Target, the molybdopterin synthase subunit MoaD from Cytophaga: MKVHVFAALKDVMPAALELNATDIRTIRELKETLLLTYPDAVTLLNACRFSSEKEILPLEKEITDYENIFVIPPSSGG

Starting binder, a nanobody: QVQLVESGGGLVQAGGSLRLSCAASGRTFSRLSTAWFRQAPGKEREFVAAVRNDGSTYYADSVKGRFTISRDNAKNTVFLQMNSLKPEDTAVYYCAAVSILSRGPTRPVTLYWGQGTQVTVSS

Structure prediction before any mutation:
Amino acid sequence: MKVHVFAALKDVMPAALELNATDIRTIRELKETLLLTYPDAVTLLNACRFSSEKEILPLEKEITDYENIFVIPPSSGG
Amino acid sequence: QVQLVESGGGLVQAGGSLRLSCAASGRTFSRLSTAWFRQAPGKEREFVAAVRNDGSTYYADSVKGRFTISRDNAKNTVFLQMNSLKPEDTAVYYCAAVSILSRGPTRPVTLYWGQGTQVTVSS
Repeated sequence: MKVHVFAALKDVMPAALELNATDIRTIRELKETLLLTYPDAVTLLNACRFSSEKEILPLEKEITDYENIFVIPPSSGG
Repeated sequence: QVQLVESGGGLVQAGGSLRLSCAASGRTFSRLSTAWFRQAPGKEREFVAAVRNDGSTYYADSVKGRFTISRDNAKNTVFLQMNSLKPEDTAVYYCAAVSILSRGPTRPVTLYWGQGTQVTVSS
């Protein structure tokens, strides 16, 4: 599974990550993994939305079949 | 593999203090980034604080100035000192850890969770 980040997130974490983690089943668990891995990004990550190629994904969404997840910071400052 | 066991939860009056402990088993504790998360009834689990293996600390805005995370690598233990507790801090507190062995294009990440300890803050 590849995780793509945008905008200010690229300043505090790699722009793309390929995670091989069998314990990540939901978007919530993915977010928790990123928060723990890149704690410098906590404020930004807490404001981000997660998306597939087609739609915004809620935290409870299971991600077992997604190849790509996009982490989208808020559209304007602050 | 790593096992995490939390302790130190309980009932405390608002304004009081508690100290949570997370004992880690396994030989790789010094390589882990560790954190506390919490989950209140009917709410999503939220980040509370993290401490990296280099000693850097990070806090959620809601606890900054009141909570202090620390670790003792000799005892394989992570602590969360919680001061000025509020009823809003009532939650199950989880210790979490992630293995940071990522070099190269694939980053194998293993997430470990404890079973949680209840903290209840009464008014």

Residues are numbered sequentially along each chain, not by an antibody scheme. The structures and outcomes here are all computed, and nothing has been measured at the bench.

The nanobody starts against a largely helical patch of the target. Its Ala35 and Val98 meet target Leu36, its Phe37 and Phe47 cover target Leu35, and its CDR2 rests on target Pro39 and Asp40. Framework residues Glu44 and Arg45 form salt bridges with target Arg28 and Glu32. Every swap below is made in the binder, starting from the current lead, the best design so far.

## Step 1: Arg52→Phe

Arg52, in CDR2, only grazes target Pro39 and Asp40. With phenylalanine here, predicted association is disfavored relative to the starting design, which stays the lead. The variant cannot be placed reliably on the target. A rigid ring may suit this polar edge less well than a flexible, positive side chain.

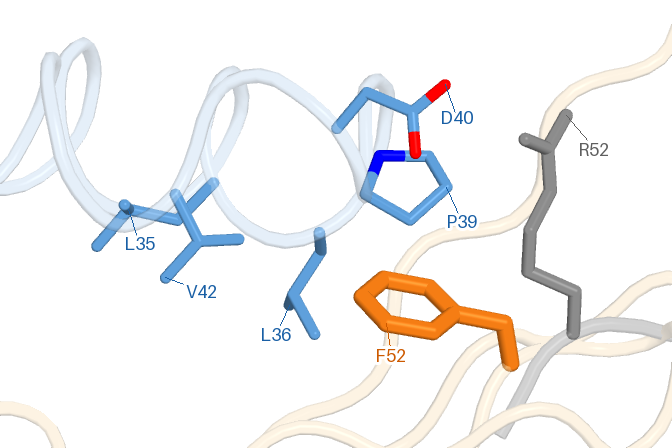
Arg52→Phe near target Pro39 and Asp40, with the old side chain gray, the new one orange and target residues blue. Here and below, any dashes link polar atoms that lie close in one sampled model; the description keeps to bonds found in a majority of the models.

## Step 2: Val98→Ala/Pro108→Gly

In CDR3, Val98 rests against target Leu36 and Pro108 brushes target Asn20. Think of this pair as roughly neutral for predicted binding; it is not kept. Ala98 still reaches Leu36 and Gly108 stays peripheral, suggesting that a small side chain suffices at 98.

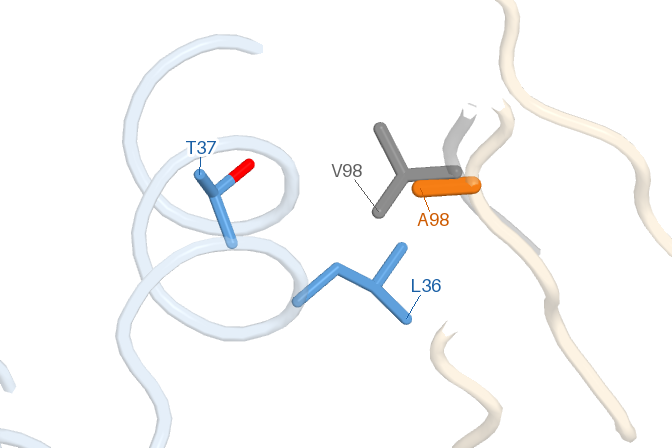
Val98→Ala beside target Leu36 and Thr37.

## Step 3: Tyr58→Ile/Leu111→Phe

Tyr58 lies against target Pro39 and Asp40, while Leu111 skims target Asp23, Glu29, Thr33 and Leu36. Modeling suggests that the binder loses affinity, so the lead stands. No dependable binding geometry emerges. Losing tyrosine's flat face against proline could be responsible, as could extra bulk at 111.

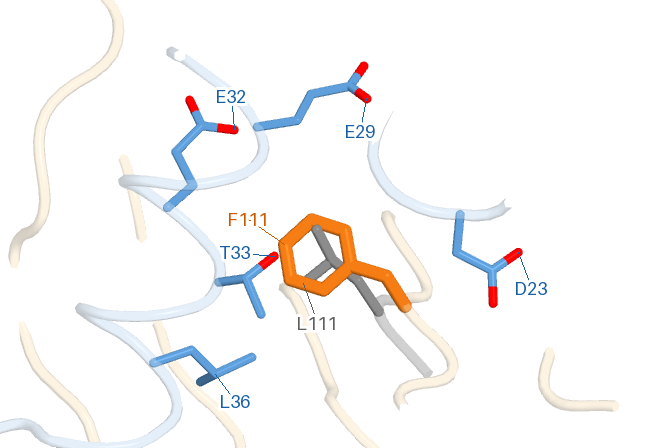
Leu111→Phe among target Asp23, Glu29, Glu32, Thr33 and Leu36.

## Step 4: Ser33→Ile

Ser33, in CDR1, makes slight contact with target Leu36. Predicted association for the isoleucine variant is on par with the current lead, which is retained. Ile33 nestles against target Leu36 and Thr37, but extra nonpolar contact here apparently buys little.

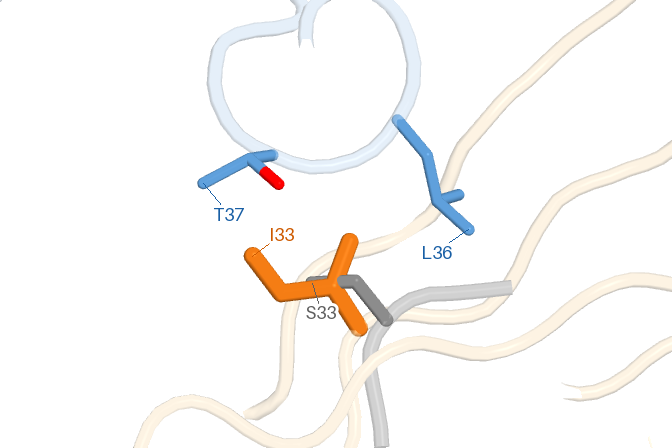
Ser33→Ile beside target Leu36 and Thr37.

## Step 5: Ala97→Val/Leu111→Gly

Ala97 lies at the fringe of target Leu36, and Leu111 sits loosely by the target's Thr33 and its neighbors. Count these swaps as a predicted downgrade, and both are dropped. The variant's placement is uncertain, so contacts offer no explanation. Valine might crowd the base of CDR3, or glycine might loosen it.

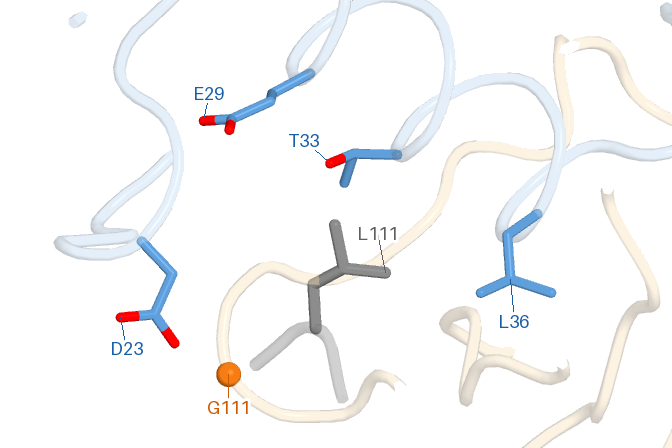
Leu111→Gly near target Asp23, Glu29, Thr33 and Leu36, with the variant laid onto the earlier design's pose.

## Step 6: Ser33→Asn/Arg52→Lys

Ser33 has only a glancing contact with target Leu36, as does Arg52 with target Pro39 and Asp40. The binder is modeled to gain affinity and becomes the current lead.

Asn33 hydrogen-bonds to the backbone of target Leu36, and Lys52 settles against target Pro39. Farther away, binder Pro105 gains a backbone hydrogen bond with target Glu18. Carbonyls near the end of a helix often lack partners, which may suit asparagine's amide, though either swap could account for the gain.

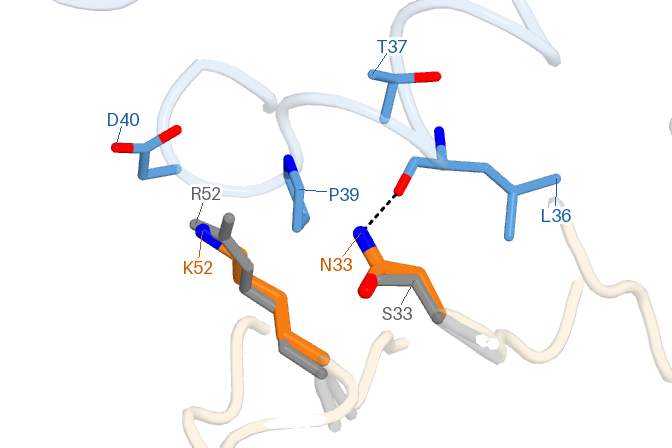
Ser33→Asn/Arg52→Lys beside target Leu36, Thr37, Pro39 and Asp40.

## Step 7: Leu111→Asp

Leu111 still only skims target Asp23, Glu29, Thr33 and Leu36. With aspartate in its place, predicted association is favored over the current lead, and the swap is kept.

Asp111 hydrogen-bonds to target Thr33 and fits against Thr33 and Leu36, while the binder's Pro105 loses its bond to target Glu18. This lone swap suggests that a short, snug hydrogen-bond acceptor is worth having even with acidic target residues nearby.

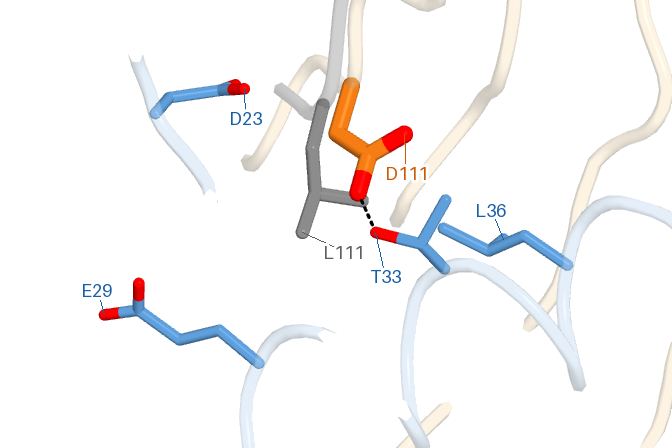
Leu111→Asp among target Asp23, Glu29, Thr33 and Leu36.

## Step 8: Pro108→Leu/Val109→Gly

Pro108 grazes target Asn20, and Val109 lies loosely along target Leu19, Asn20, Ala21 and Thr33. Think of these swaps as a predicted upgrade; both are carried forward.

Leu108 tucks against target Leu17, Leu19, Thr33 and Leu34, between strand and helix, and pairs its backbone with target Glu18. Binder Thr106 also pairs with that backbone and meets target Pro14. Binder Arg107 trades its hydrogen bonds to target Glu18 and Tyr38 for a salt bridge with Glu18.

Leucine supplies both a greasy side chain and the backbone NH that proline lacks. Gly109 hardly contacts the target but may let the loop bend into place.

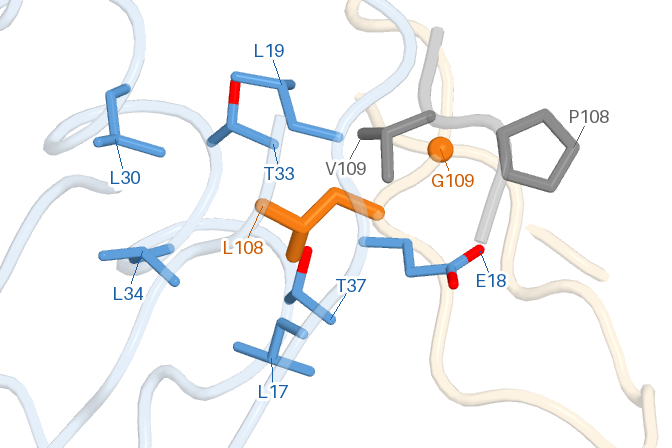
Pro108→Leu/Val109→Gly near target Leu17, Glu18, Leu19, Thr33 and Leu34, with the old binder laid onto the new pose.

## Step 9: Val98→Thr/Thr110→Pro

Val98 leans on target Leu36, and Thr110 just reaches target Asp23. Modeling suggests a gain in affinity, making this the current lead.

Thr98 keeps the Leu36 contact, and Pro110 only brushes target Ala21 and Asp23. Binder Arg103 now hydrogen-bonds to target Thr37, and Asp111 makes a backbone hydrogen bond to target Asp23, although their negative charges draw close. Arg107's salt bridge disappears. With the changes mostly elsewhere, the pair may work by shaping CDR3.

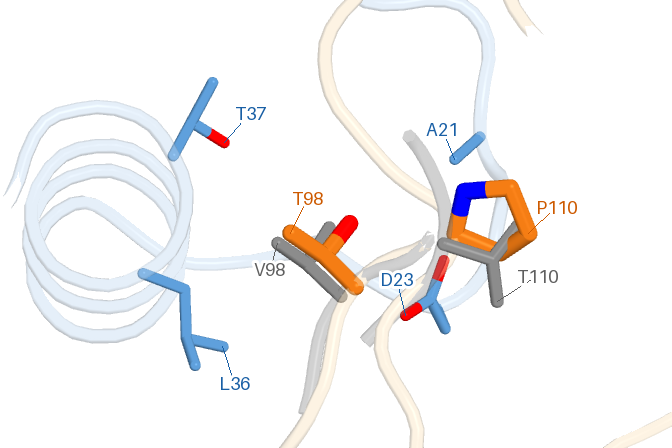
Val98→Thr/Thr110→Pro with target Ala21, Asp23, Leu36 and Thr37.

## Step 10: Lys52→Ser/Thr98→Asn

Lys52 lies on target Pro39 and Thr98 on target Leu36. Predicted association is disfavored relative to the current lead, which stays. Asn98 keeps the Leu36 contact and adds a hydrogen bond to target Thr37, but Ser52 finds no lasting partner, and binder Phe37 and Ala96 leave Leu36. The lost packing probably outweighs the new bond.

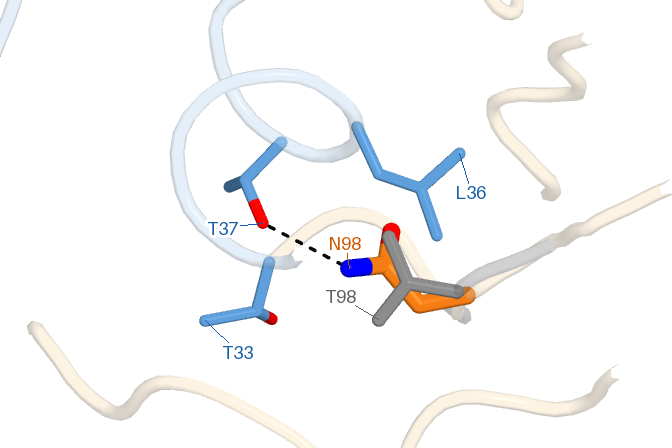
Thr98→Asn beside target Thr33, Leu36 and Thr37.

## Step 11: Arg103→His/Asp111→Glu

Arg103 hydrogen-bonds to target Thr37, while Asp111 bonds to target Thr33 and Asp23 and fits against Leu36. This pair is a predicted downgrade and is set aside. His103 loses steady contact. Glu111 keeps the Thr33 bond but gives up the packing and approaches target Glu29 and Glu32, so its extra length may bring repulsion.

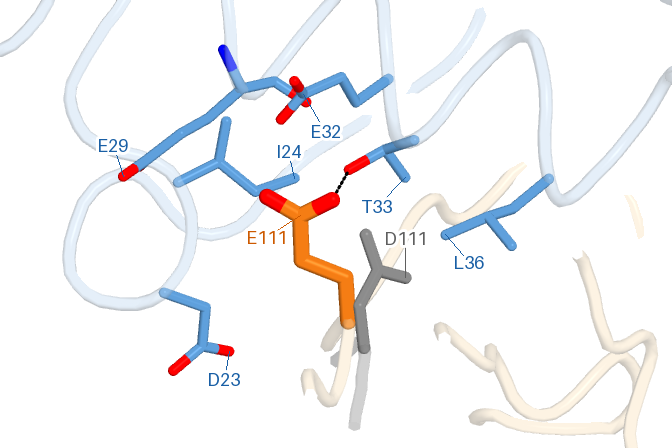
Asp111→Glu among target Asp23, Glu29, Glu32, Thr33 and Leu36.

## Step 12: Pro105→Trp/Asp111→Met

Pro105 makes a backbone hydrogen bond to target Tyr38, and Asp111 holds target Thr33 and Asp23. The binder is modeled to lose affinity, so neither swap is kept.

Trp105 has no stable contact, and Met111 lies on target Glu32, Thr33 and Leu36 without hydrogen bonding. Some packing appears around target Leu36 and Thr37, but binder Phe37 and Phe47 lose contacts. The new nonpolar surface seemingly fails to repay these losses.

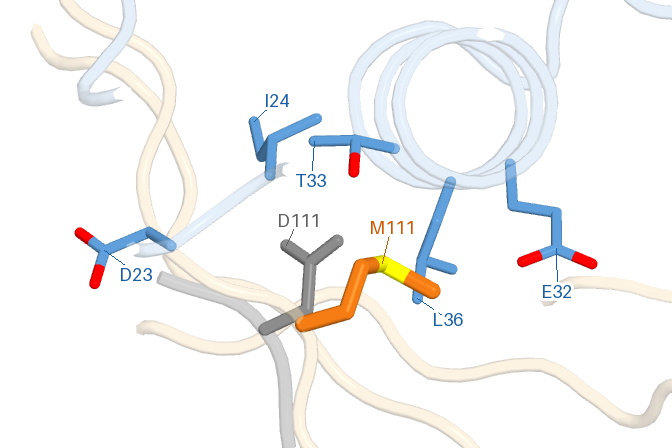
Asp111→Met among target Asp23, Glu32, Thr33 and Leu36.

## Step 13: Thr106→Lys/Asp111→His

Thr106 touches target Pro14 and pairs with the Glu18 backbone; Asp111 sits on target Thr33 and Leu36. Predicted association falls below that of the current lead, which is retained.

Lys106 preserves threonine's contacts. His111 keeps only the Thr33 hydrogen bond, and binder Arg103 releases target Thr37. Position 111 is the likelier cause, suggesting that bonding to Thr33 is not sufficient without a close fit.

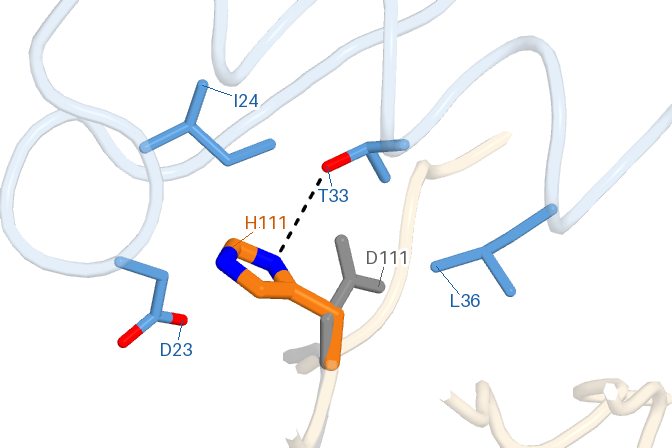
Asp111→His beside target Asp23, Ile24, Thr33 and Leu36.

## Step 14: Asn33→Asp/Tyr58→Glu

In the current lead, Asn33 bonds to the backbone of target Leu36 and Thr37, and Tyr58 covers target Pro39 and Asp40. Think of this as a large predicted downgrade; it goes no further. The variant has no trustworthy placement. Aspartate cannot donate to backbone carbonyls, and glutamate would bring negative charge near Asp40, so both are plausible causes.

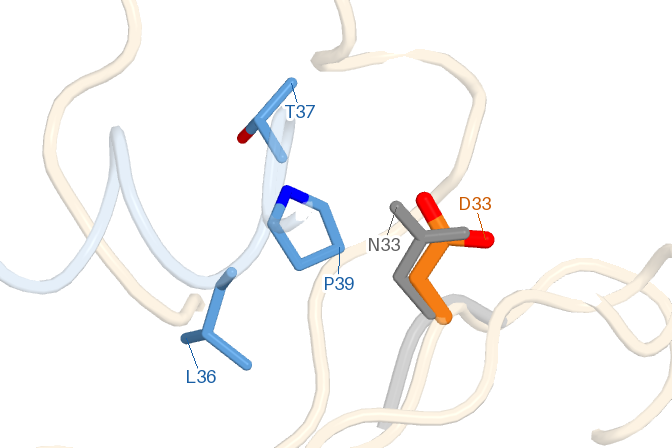
Asn33→Asp near target Leu36, Thr37 and Pro39, with the variant laid onto the earlier design's pose.

## Step 15: Tyr59→Asn/Gly109→His

Tyr59 grazes target Val42, and Gly109 passes close to target Ala21, Ile24 and Thr33. Modeling suggests a loss of affinity, and the lead is unchanged.

Both new side chains remain marginal. Binder Leu108 and Pro110 gain some packing, but the hydrogen bonds from Arg103 to target Thr37 and from Asp111 to target Asp23 vanish. A side chain at 109 may nudge the loop out of position.

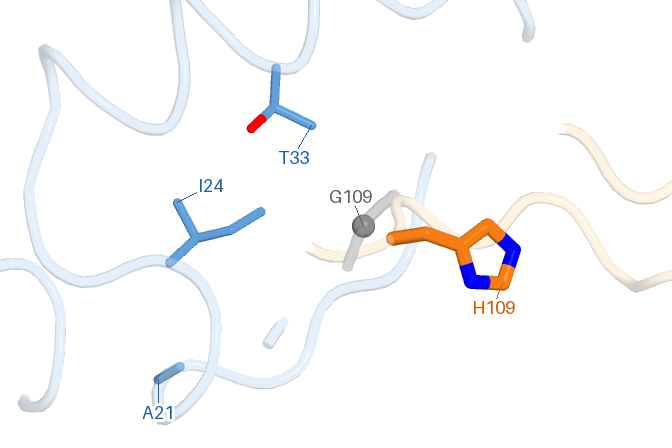
Gly109→His beside target Ala21, Ile24 and Thr33.

## Step 16: Asp111→Tyr

Asp111 combines hydrogen bonds to target Thr33 and Asp23 with packing on Thr33 and Leu36. For the tyrosine variant, predicted association is disfavored, so aspartate stays.

Tyr111 lies against target Ile24 and Thr33 without either bond, and binder Arg103 loses target Thr37. Removing the charge near Asp23 apparently does not compensate for losing aspartate's compact polar fit.

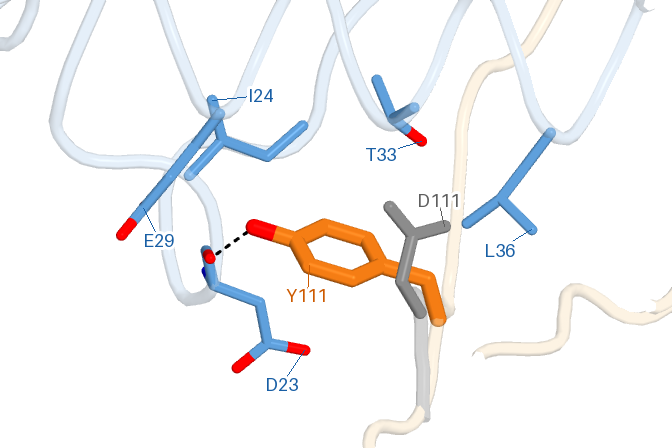
Asp111→Tyr among target Asp23, Ile24, Glu29, Thr33 and Leu36.

## Step 17: Leu108→Phe/Gly109→Val

Leu108 sits among target Leu17, Thr33, Leu34 and Thr37 and pairs with Glu18, while Gly109 skims the surface beside it. These swaps are a large downgrade to predicted binding and are discarded.

Neither new residue holds on to the target, and binder Arg103 and Thr106 lose their contacts too. The ring may be too big for the groove, or valine may prevent the bend that glycine allows.

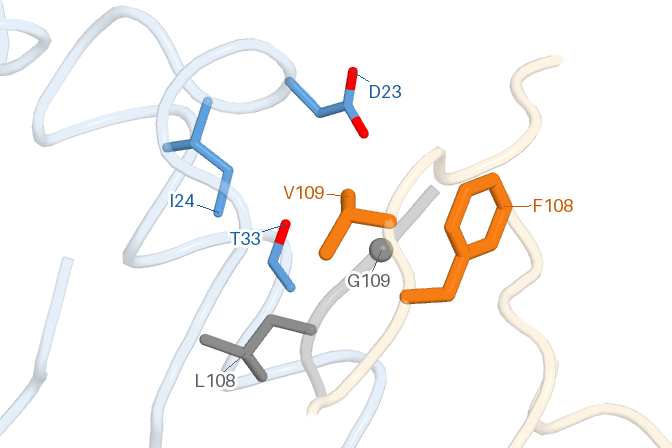
Leu108→Phe/Gly109→Val with target Asp23, Ile24 and Thr33, the old binder laid onto the new pose.

## Step 18: Asn33→Thr/Thr98→Met

Asn33 bonds to the target backbone at Leu36 and Thr37, and Thr98 rests on Leu36. Modeling suggests a steep loss of affinity, so the lead stands.

Thr33 of the binder, perhaps too short, makes neither bond. Met98 spreads over target Leu36 and Thr37, while binder Phe37 loses Leu36 and Arg103 loses Thr37. Crowding by methionine may compound the missing hydrogen bonds.

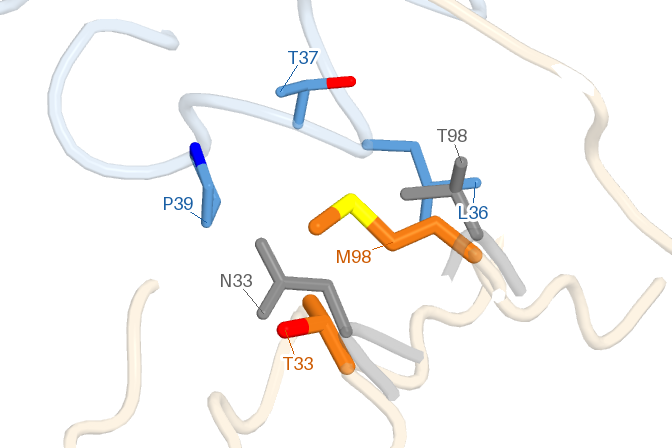
Asn33→Thr/Thr98→Met beside target Leu36, Thr37 and Pro39.

## The resulting design

The best design overall is the lead from step 9: QVQLVESGGGLVQAGGSLRLSCAASGRTFSRLNTAWFRQAPGKEREFVAAVKNDGSTYYADSVKGRFTISRDNAKNTVFLQMNSLKPEDTAVYYCAATSILSRGPTRLGPDYWGQGTQVTVSS

It carries Ser33→Asn/Arg52→Lys/Val98→Thr/Pro108→Leu/Val109→Gly/Thr110→Pro/Leu111→Asp. It is predicted to bind far better than the start, with a confidently modeled interface.

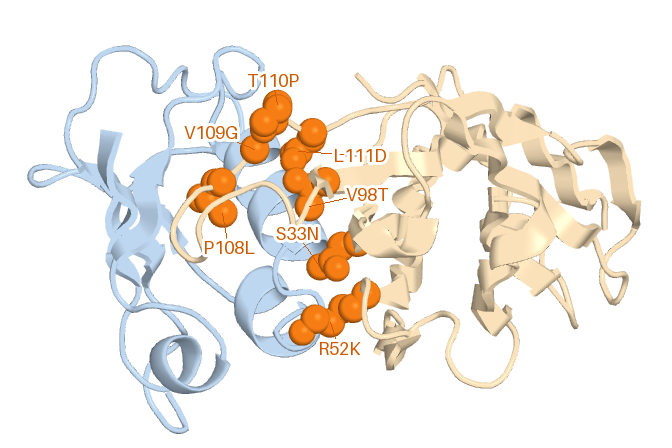
The final complex, with the target pale blue, the binder pale orange and side chains that differ from the start as orange spheres.

The predictions favor a binder that grips both the target's helix and its neighboring strand. On the helix side, binder Phe37 and Phe47 cover target Leu35, compact residues at 96 and 98 meet Leu36, and Glu44 and Arg45 complement target Arg28 and Glu32. At the helix end, they favor an amide at binder 33 to bond with the target backbone, lysine at 52 and tyrosine at 58 over target Pro39, and arginine at 103 reaching target Thr37.

Toward the strand, they favor leucine at binder 108 between target Leu17 and Leu34, backbone pairing from 106 and 108 to target Glu18, and a Gly109–Pro110 segment leading to a short aspartate at 111 against target Thr33. Only Asp111 has its predicted benefit isolated by a single swap.

The predictions argue against aromatic rings at binder 52 and 111. Less certainly, since those swaps came in pairs, they also disfavor longer side chains at 98 and 111, bulk at 108 and 109, and acids at 33 and 58.